# A nanobody against a Ferrimonas carbohydrate binding domain

The surface this nanobody covers is mostly loop, with a few strand residues alongside, and it mixes exposed aromatic and aliphatic side chains with arginines and acidic groups. It belongs to a carbohydrate binding domain-containing protein from Ferrimonas. Every structure and binding effect here is a computed estimate, presumably reasonable but never measured.

Target sequence: MPSGWSTSSFNQGGVEYGWSQARKTVSIHIDPQSPNDARWQQRVVVNPNTRYRLSGWIRVQKTTPTIDLLDVGANLSVLESLPELGSFTHTEPMLGSQGWRYRQVTFDTGERTWITIALRLGMYAGQTTGSAWFRSVQLTELE

Starting nanobody: EVQLVESGGGLVQAGGSLRLSCVASGIIVSESNMAWYRQPPGNERDWVATILAGATLYADSVKGRFTVSRDNAKNTLYLQMNSLEPEDTATYYCWDDLNVIWGQGTLVTVSS

Predicted structure:
């Protein structure tokens, strides 16, 4: 279990969370018979009124959404609702089967001194099946 | 403690309307990413609508008939359902993304 991370899922069951210390990779596997919106998450301290970049590498296999929702898939996201950047609180989602791809999103913290970042397979109301892997996740303060 | 309480369900004839309410405590509805789901009898829960800070999203099956809104003074999320059809029969739930919390649900039955 990577330090400081916890897991959460929309439905109970059907999700396997994985961690490889050797490859520094976390994973989410959602049983095709039990669609879910699943995530690894971590609460992190941030400076208020500061711009950040959340970035990392994502790989997916057989990732299929259960509903027609534009932002559903494998992503990096900030779970809190940020007023000016609601549609920018997550990276461009990945679906299907794709090798490692770099993903990033930038956002402003507003008055917040902490946020919750997530490595996610699913989004809001969107459930998926399939597999996602995440590595080299960074939260970078921008000038 | 976060708690969501749905109400407003009932029996209605096809073509009719209902408004569902979801009263929240422990979160601020105006600052939350929230959704409505429904679970038809004997089936899995289906997404209905999502409300974000600057946008609303609807499932194709309800678009144009259902409207999600909120009342910040009452800390309440609403689902206005018009032109109801028998396939809209389900238990309706509101949901909060950050806390992964459901309400108890409210039953809507649409008769022909």
């Amino acid at each position: 279990m990577p330090s400081g991370w916890s897991t959460s899922s929309f439905n109970q069951g059907g999700v396997e969370y994985g961690w490889s210390q050797a490859r520094k990779t976390v994973s989410i596997h959602i049983d095709p018979q039990s669609p879910n919106d699943a995530r690894w998450q971590q609460r992190v301290v941030v400076n208020p009124n500061t711009r950040y970049r959340l970035s990392g590498w994502i790989r997916v296999q057989k990732t299929t959404p259960t509903i027609d929702l534009l932002d559903v898939g494998a992503n990096l996201s900030v779970l809190e609702s940020l007023p000016e950047l609601g549609s920018f609180t997550h990276t461009e989602p990945m679906l299907g089967s794709q090798g490692w791809r770099y993903r990033q999103v930038t956002f402003d913290t507003g008055e917040r001194t902490w946020i919750t970042i997530a490595l996610r397979l699913g989004m809001y109301a969107g459930q998926t099946t399939g597999s996602a892997w995440f590595r080299s996740v960074q939260l970078t303060e921008l000038e | 403690e976060v708690q969501l309480v749905e109400s407003g369900g009932g029996l209605v004839q096809a073509g009719g309307s209902l408004r569902l309410s979801c009263v929240a405590s422990g979160i601020i509805v105006s600052e939350s990413n929230m959704a409505w789901y429904r679970q038809p009898p004997g089936n899995e829960r289906d997404w209905v609508a999502t409300i974000l800070a600057g946008a609303t999203l609807y499932a194709d099956s309800v678009k144009g008939r259902f409207t999600v809104s909120r009342d910040n003074a009452k800390n309440t999320l609403y689902l206005q359902m018009n032109s109801l059809e028998p396939e809209d029969t389900a238990t309706y739930y509101c949901w909060d993304d950050l806390n992964v919390i459901w309400g108890q649900g409210t039953l809507v039955t649409v008769s022909s």

Numbering is sequential along each chain and follows no antibody scheme. Replacements are always in the binder, and each step is compared with the current lead, initially the starting design.

## The CDR loops around target S81 and R39

Step 1 makes E31V+N33T in CDR1. E31 only grazes target S81, while N33 hydrogen-bonds to it and rests against target Y124. The pair is far inferior by the score, and the model cannot place the binder reliably. Threonine may be unable to reproduce the asparagine's hydrogen bond, though E31V could share the blame.

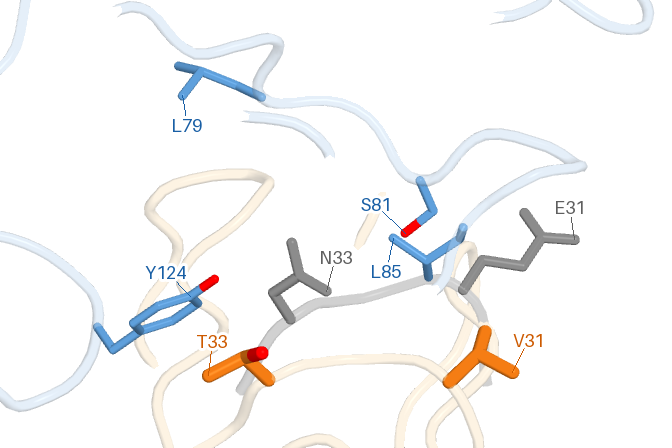
N33T and E31V near target L79, S81 and Y124, with old side chains in gray, new ones in orange and target residues in blue. In every panel, a dashed line is a polar contact in that particular model; only those that persist from model to model count as bonds in the text.

Step 2 tries L98N+V100F in CDR3. L98 lies against target L79 and forms a backbone hydrogen bond with target R39; V100 skims target S8, S9 and R39. These replacements are expected to hurt badly, and no dependable complex emerges. Asparagine plausibly suits the greasy L79 less well than leucine, and phenylalanine may crowd the nearby strand.

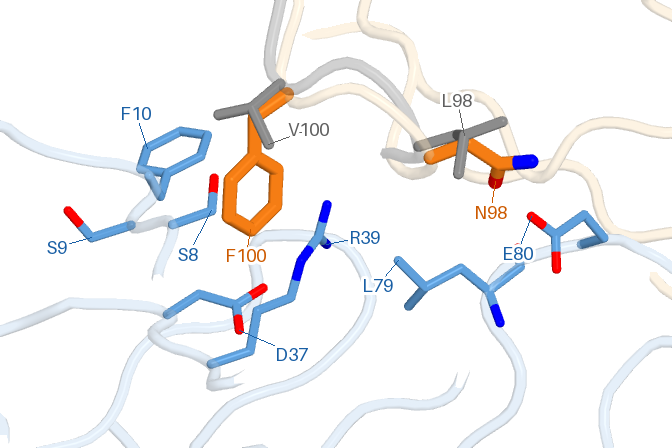
V100F and L98N beside target F10, R39 and L79.

Step 3 combines N33W with L52N+A53S in CDR2. N33 contacts target S81 and Y124, L52 leans on the same tyrosine, and A53 brushes target S81, L82 and P83. By the score this variant is much inferior, with an uncertain binding position. A bulky indole and a polar substitute for leucine could each disrupt the fit around Y124.

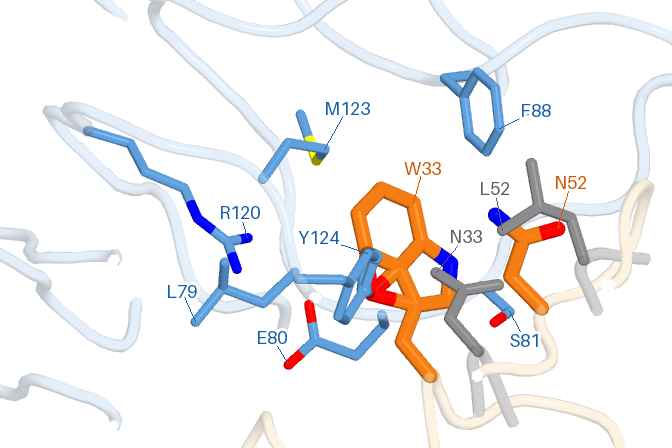
N33W and L52N near target S81, F88 and Y124.

## CDR2, the base of CDR3 and CDR1

Step 4 is A53P+W95L. A53 has only its light contact with the target's S81 loop, while W95, at the base of CDR3, sits against target F10. The result is far superior by the score and becomes the current lead. P53 now presses against S81, and L95 reaches both F10 and target A125.

Binder Y37 gains hydrogen bonds to the backbone of target Y124 and G126, and binder D97 gains one to the Y124 backbone. In exchange, Y37 leaves F10, binder W47 leaves A125, and D97 loses its salt bridge to target R39. The smaller leucine may let the Y124 loop settle closer while proline stiffens CDR2, but neither replacement is tested alone.

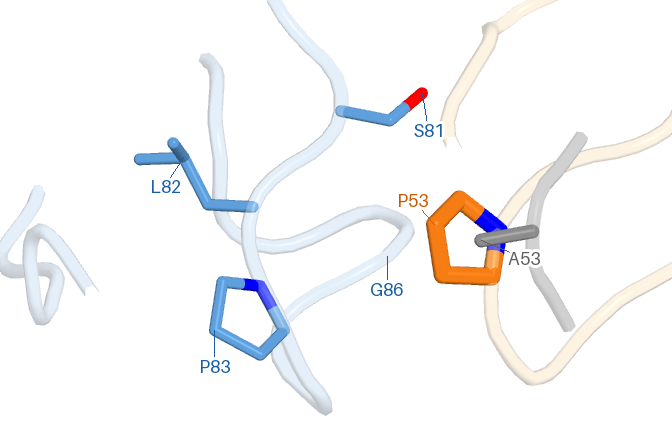
A53P beside target S81, L82 and P83.

Step 5 makes I28K+V29L+E31D in CDR1. I28 and V29 have no lasting contact with the target, and E31 now has a backbone hydrogen bond with target S81. The trio is expected to help, and all three are carried forward. D31 pairs backbone to backbone with S81 and forms a salt bridge with target R112, while binder L95 adds target Y124 to its contacts. The shorter acid may position its charge better, although K28 and L29, still clear of the target, could contribute by shaping the loop.

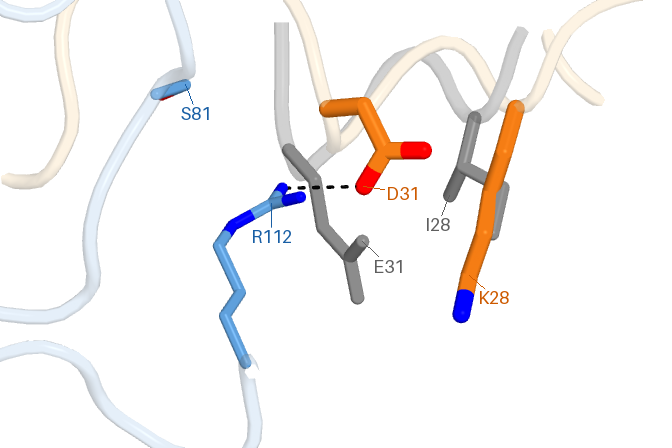
E31D and I28K with target S81 and R112, the earlier binder superposed on the new pose.

## The flanks of the target's L79 to F88 loop

Step 6 pairs L57Y with L98V. In the current lead, L57 of CDR2 just reaches target D71, and L98 lies against target L79 and E80 while keeping its backbone bond with R39. The score rates this far inferior, and the complex is no longer predicted with confidence. Valine may be too short to reach L79, or tyrosine too large for its place.

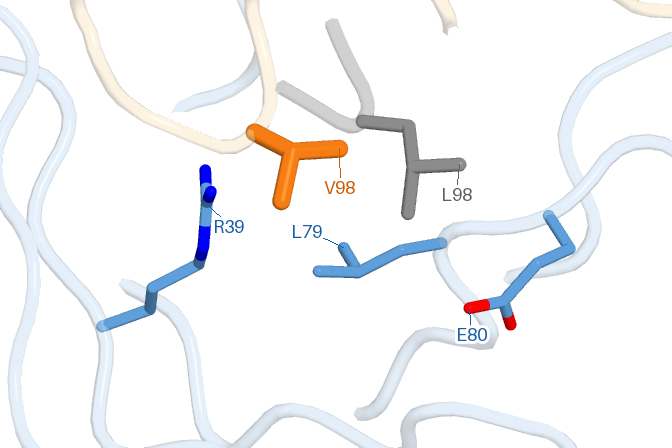
L98V near target R39, L79 and E80.

Step 7 brings S30N+L57F+L95V. S30 and L57 make marginal contacts with target S81 and D71 respectively, whereas L95 nestles among target F10, Y124 and A125. The combination is expected to hurt severely and yields no trustworthy pose. Valine might underfill the space that leucine occupies, but a second aromatic trial at 57 is an equally possible cause.

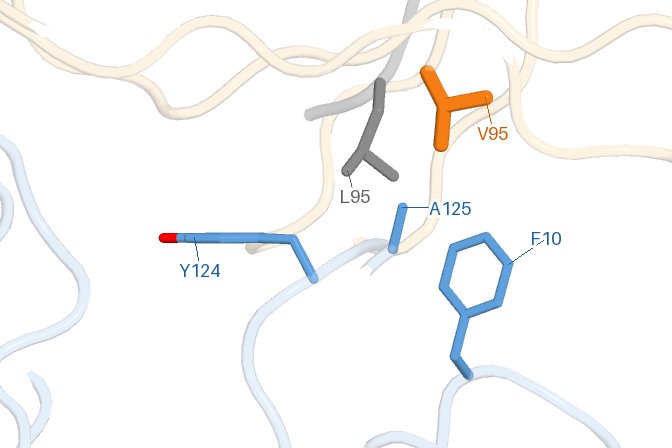
L95V among target F10, Y124 and A125.

Step 8 is S32D+L98M. S32 in CDR1 grazes target S81, and L98 contacts target R39, L79 and E80. This variant is greatly inferior by the score, its placement unresolved. Methionine stays hydrophobic, so leucine's particular shape may matter. Alternatively, the new aspartate may be unwelcome near a loop that carries target E80.

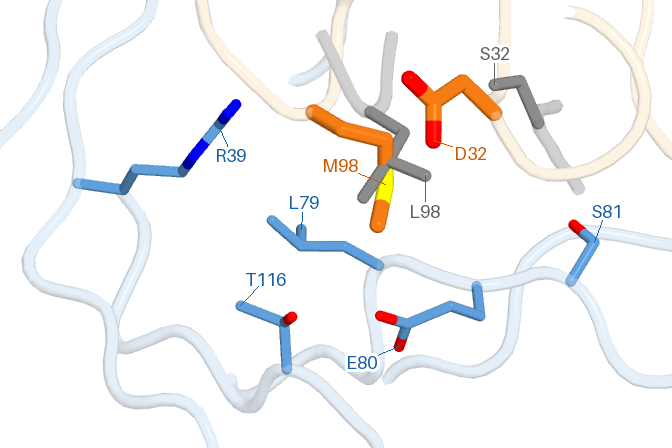
L98M and S32D near target R39, L79, E80 and S81.

Step 9 tries S30G+L52F. S30 is at the edge of target S81, and L52 touches both target F88 and Y124. The pair is expected to hurt, though less than the preceding steps. G30 keeps the faint contact, but F52 retains only F88, and binder P53 loses a contact with target L82. Leucine seems to bridge the two target rings better than a flat, rigid phenyl group does.

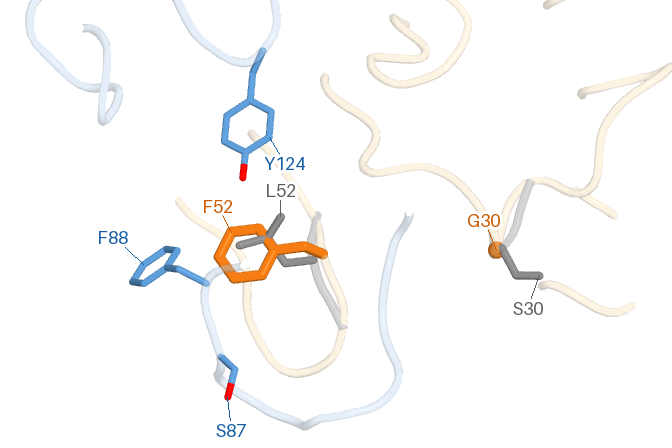
L52F and S30G, with target S87, F88 and Y124.

## CDR3 and the face around target F10

Step 10 makes S30H+D96L. Both old residues are peripheral, S30 brushing target S81 and D96 brushing target F10. By the score the variant is far inferior, and the model finds no convincing arrangement. Such slight contacts do not explain the loss; D96 might support the shape of CDR3.

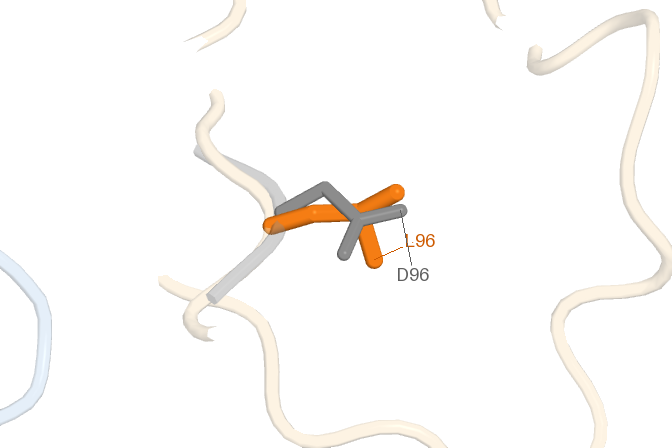
D96L superposed on the earlier design's pose, with no target residue near enough to draw.

Step 11 combines L57F+V100W. L57 has its slight contact with target D71, and V100 now rests on target F10. A large penalty follows: the pair is expected to hurt, and its docking is unreliable. Tryptophan may not fit beside F10, though L57F also appeared in step 7 and could be responsible.

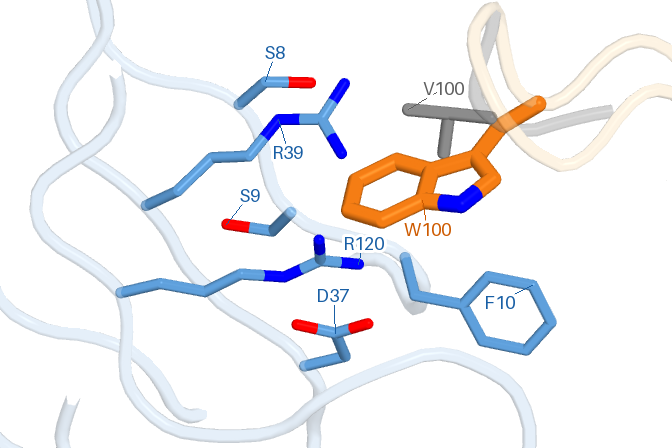
V100W near target S8, S9, F10 and R39.

Step 12 is D97V+V100Y. V100 touches target F10. D97 forms a salt bridge with target R120, a backbone hydrogen bond with R39 and a hydrogen bond to the backbone of Y124, which it also lies against, all despite the like charge of nearby target D37. The variant is much inferior by the score and has no credible pose. Valine cannot form a salt bridge, which likely outweighs any relief from repulsion, and tyrosine adds bulk at 100.

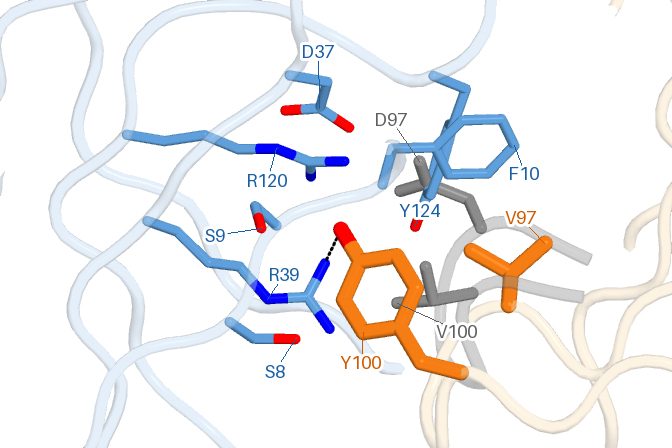
D97V and V100Y near target F10, D37, R39, R120 and Y124.

Step 13 tries A55P+L98V+V100H. A55 in CDR2 stays clear of the target, L98 meets target R39, L79 and E80, and V100 meets target F10. Together they are expected to hurt greatly, leaving the binding mode undetermined. This repeats the shortening at 98 and the introduction of a ring at 100, and proline may also distort the CDR2 turn.

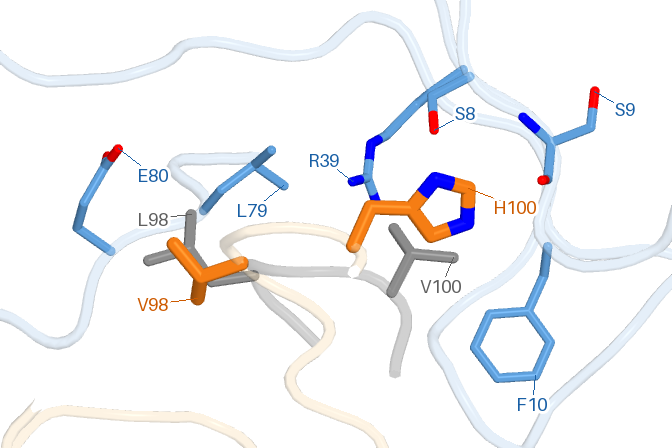
V100H and L98V near target F10, R39, L79 and E80.

## Either side of target Y124

Step 14 makes S30Q+L95Y. S30 skims target S81, while L95 contacts target F10, Y124 and A125. The score puts this variant far below the current lead. Q30 and Y95 keep the same partners, but binder D97 loses its hydrogen bond to the Y124 backbone. Binder D60 also moves away from the like charge of target D68, evidently without compensating. Since the D97 bond was also absent with W95, a large ring here may hold the Y124 loop away.

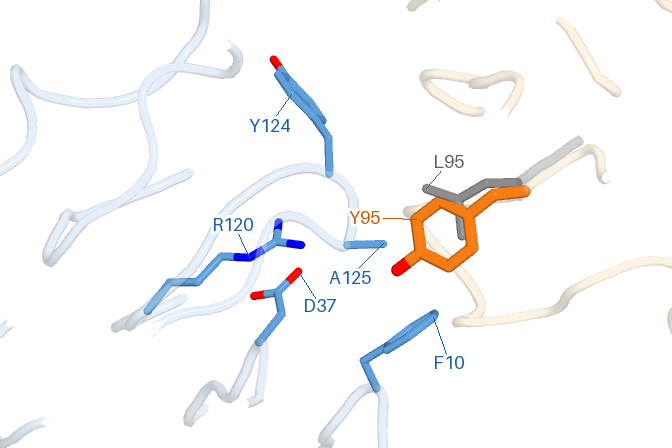
L95Y among target F10, R120, Y124 and A125.

Step 15 is T50V+A55Q in CDR2. T50 lies against target Y124, and A55 has no persistent partner. The pair is superior by the score and is carried forward. V50 touches target L69 as well as Y124, and Q55 reaches target F88. Framework W47 also gains contact with target D68 and a hydrogen bond to its backbone. Exchanging threonine's hydroxyl for a methyl probably suits this nonpolar spot, and glutamine extends the interface, but their shares cannot be separated.

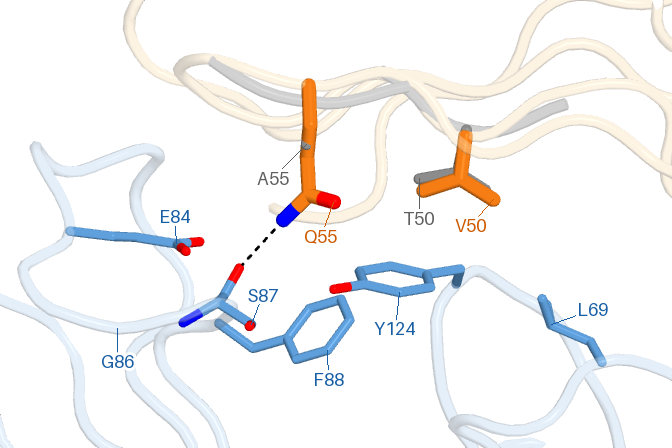
T50V and A55Q near target L69, F88 and Y124.

## What the target favors

The best design carries A53P+W95L, I28K+V29L+E31D and T50V+A55Q. It is far superior to the start by the score, and its interface is predicted with confidence.

Final nanobody: EVQLVESGGGLVQAGGSLRLSCVASGIKLSDSNMAWYRQPPGNERDWVAVILPGQTLYADSVKGRFTVSRDNAKNTLYLQMNSLEPEDTATYYCLDDLNVIWGQGTLVTVSS

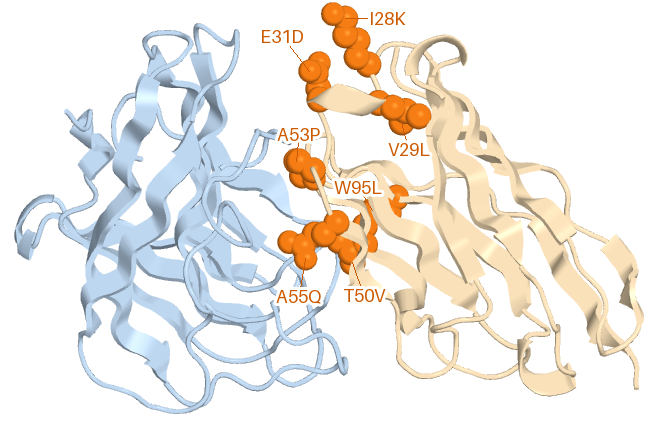
The final complex, with the target in pale blue, the binder in pale orange and side chains that differ from the start as orange spheres.

The predictions favor surrounding target Y124 with medium-sized aliphatic side chains: binder V50 toward target L69, L52 toward F88, and L95 toward F10 and A125. Binder L98 covers target L79, and compact V100 sits against F10. The framework aromatics also take part, with Y37 and W47 hydrogen-bonding to the target backbone and W102 touching A125.

The favored polar anchors are binder D97 at target R120 and the Y124 backbone, D31 at target R112, and N33 at target S81. In CDR2, P53 fits against target S81 and L82, and Q55 reaches F88.

The predictions argue against rings at binder positions 52, 57, 95 and 100, against replacing N33, D97 or L98, and against assuming that lightly contacting residues such as S30, S32 and D96 are free to change. Every step changes several residues at once, so these preferences are inferred from combinations.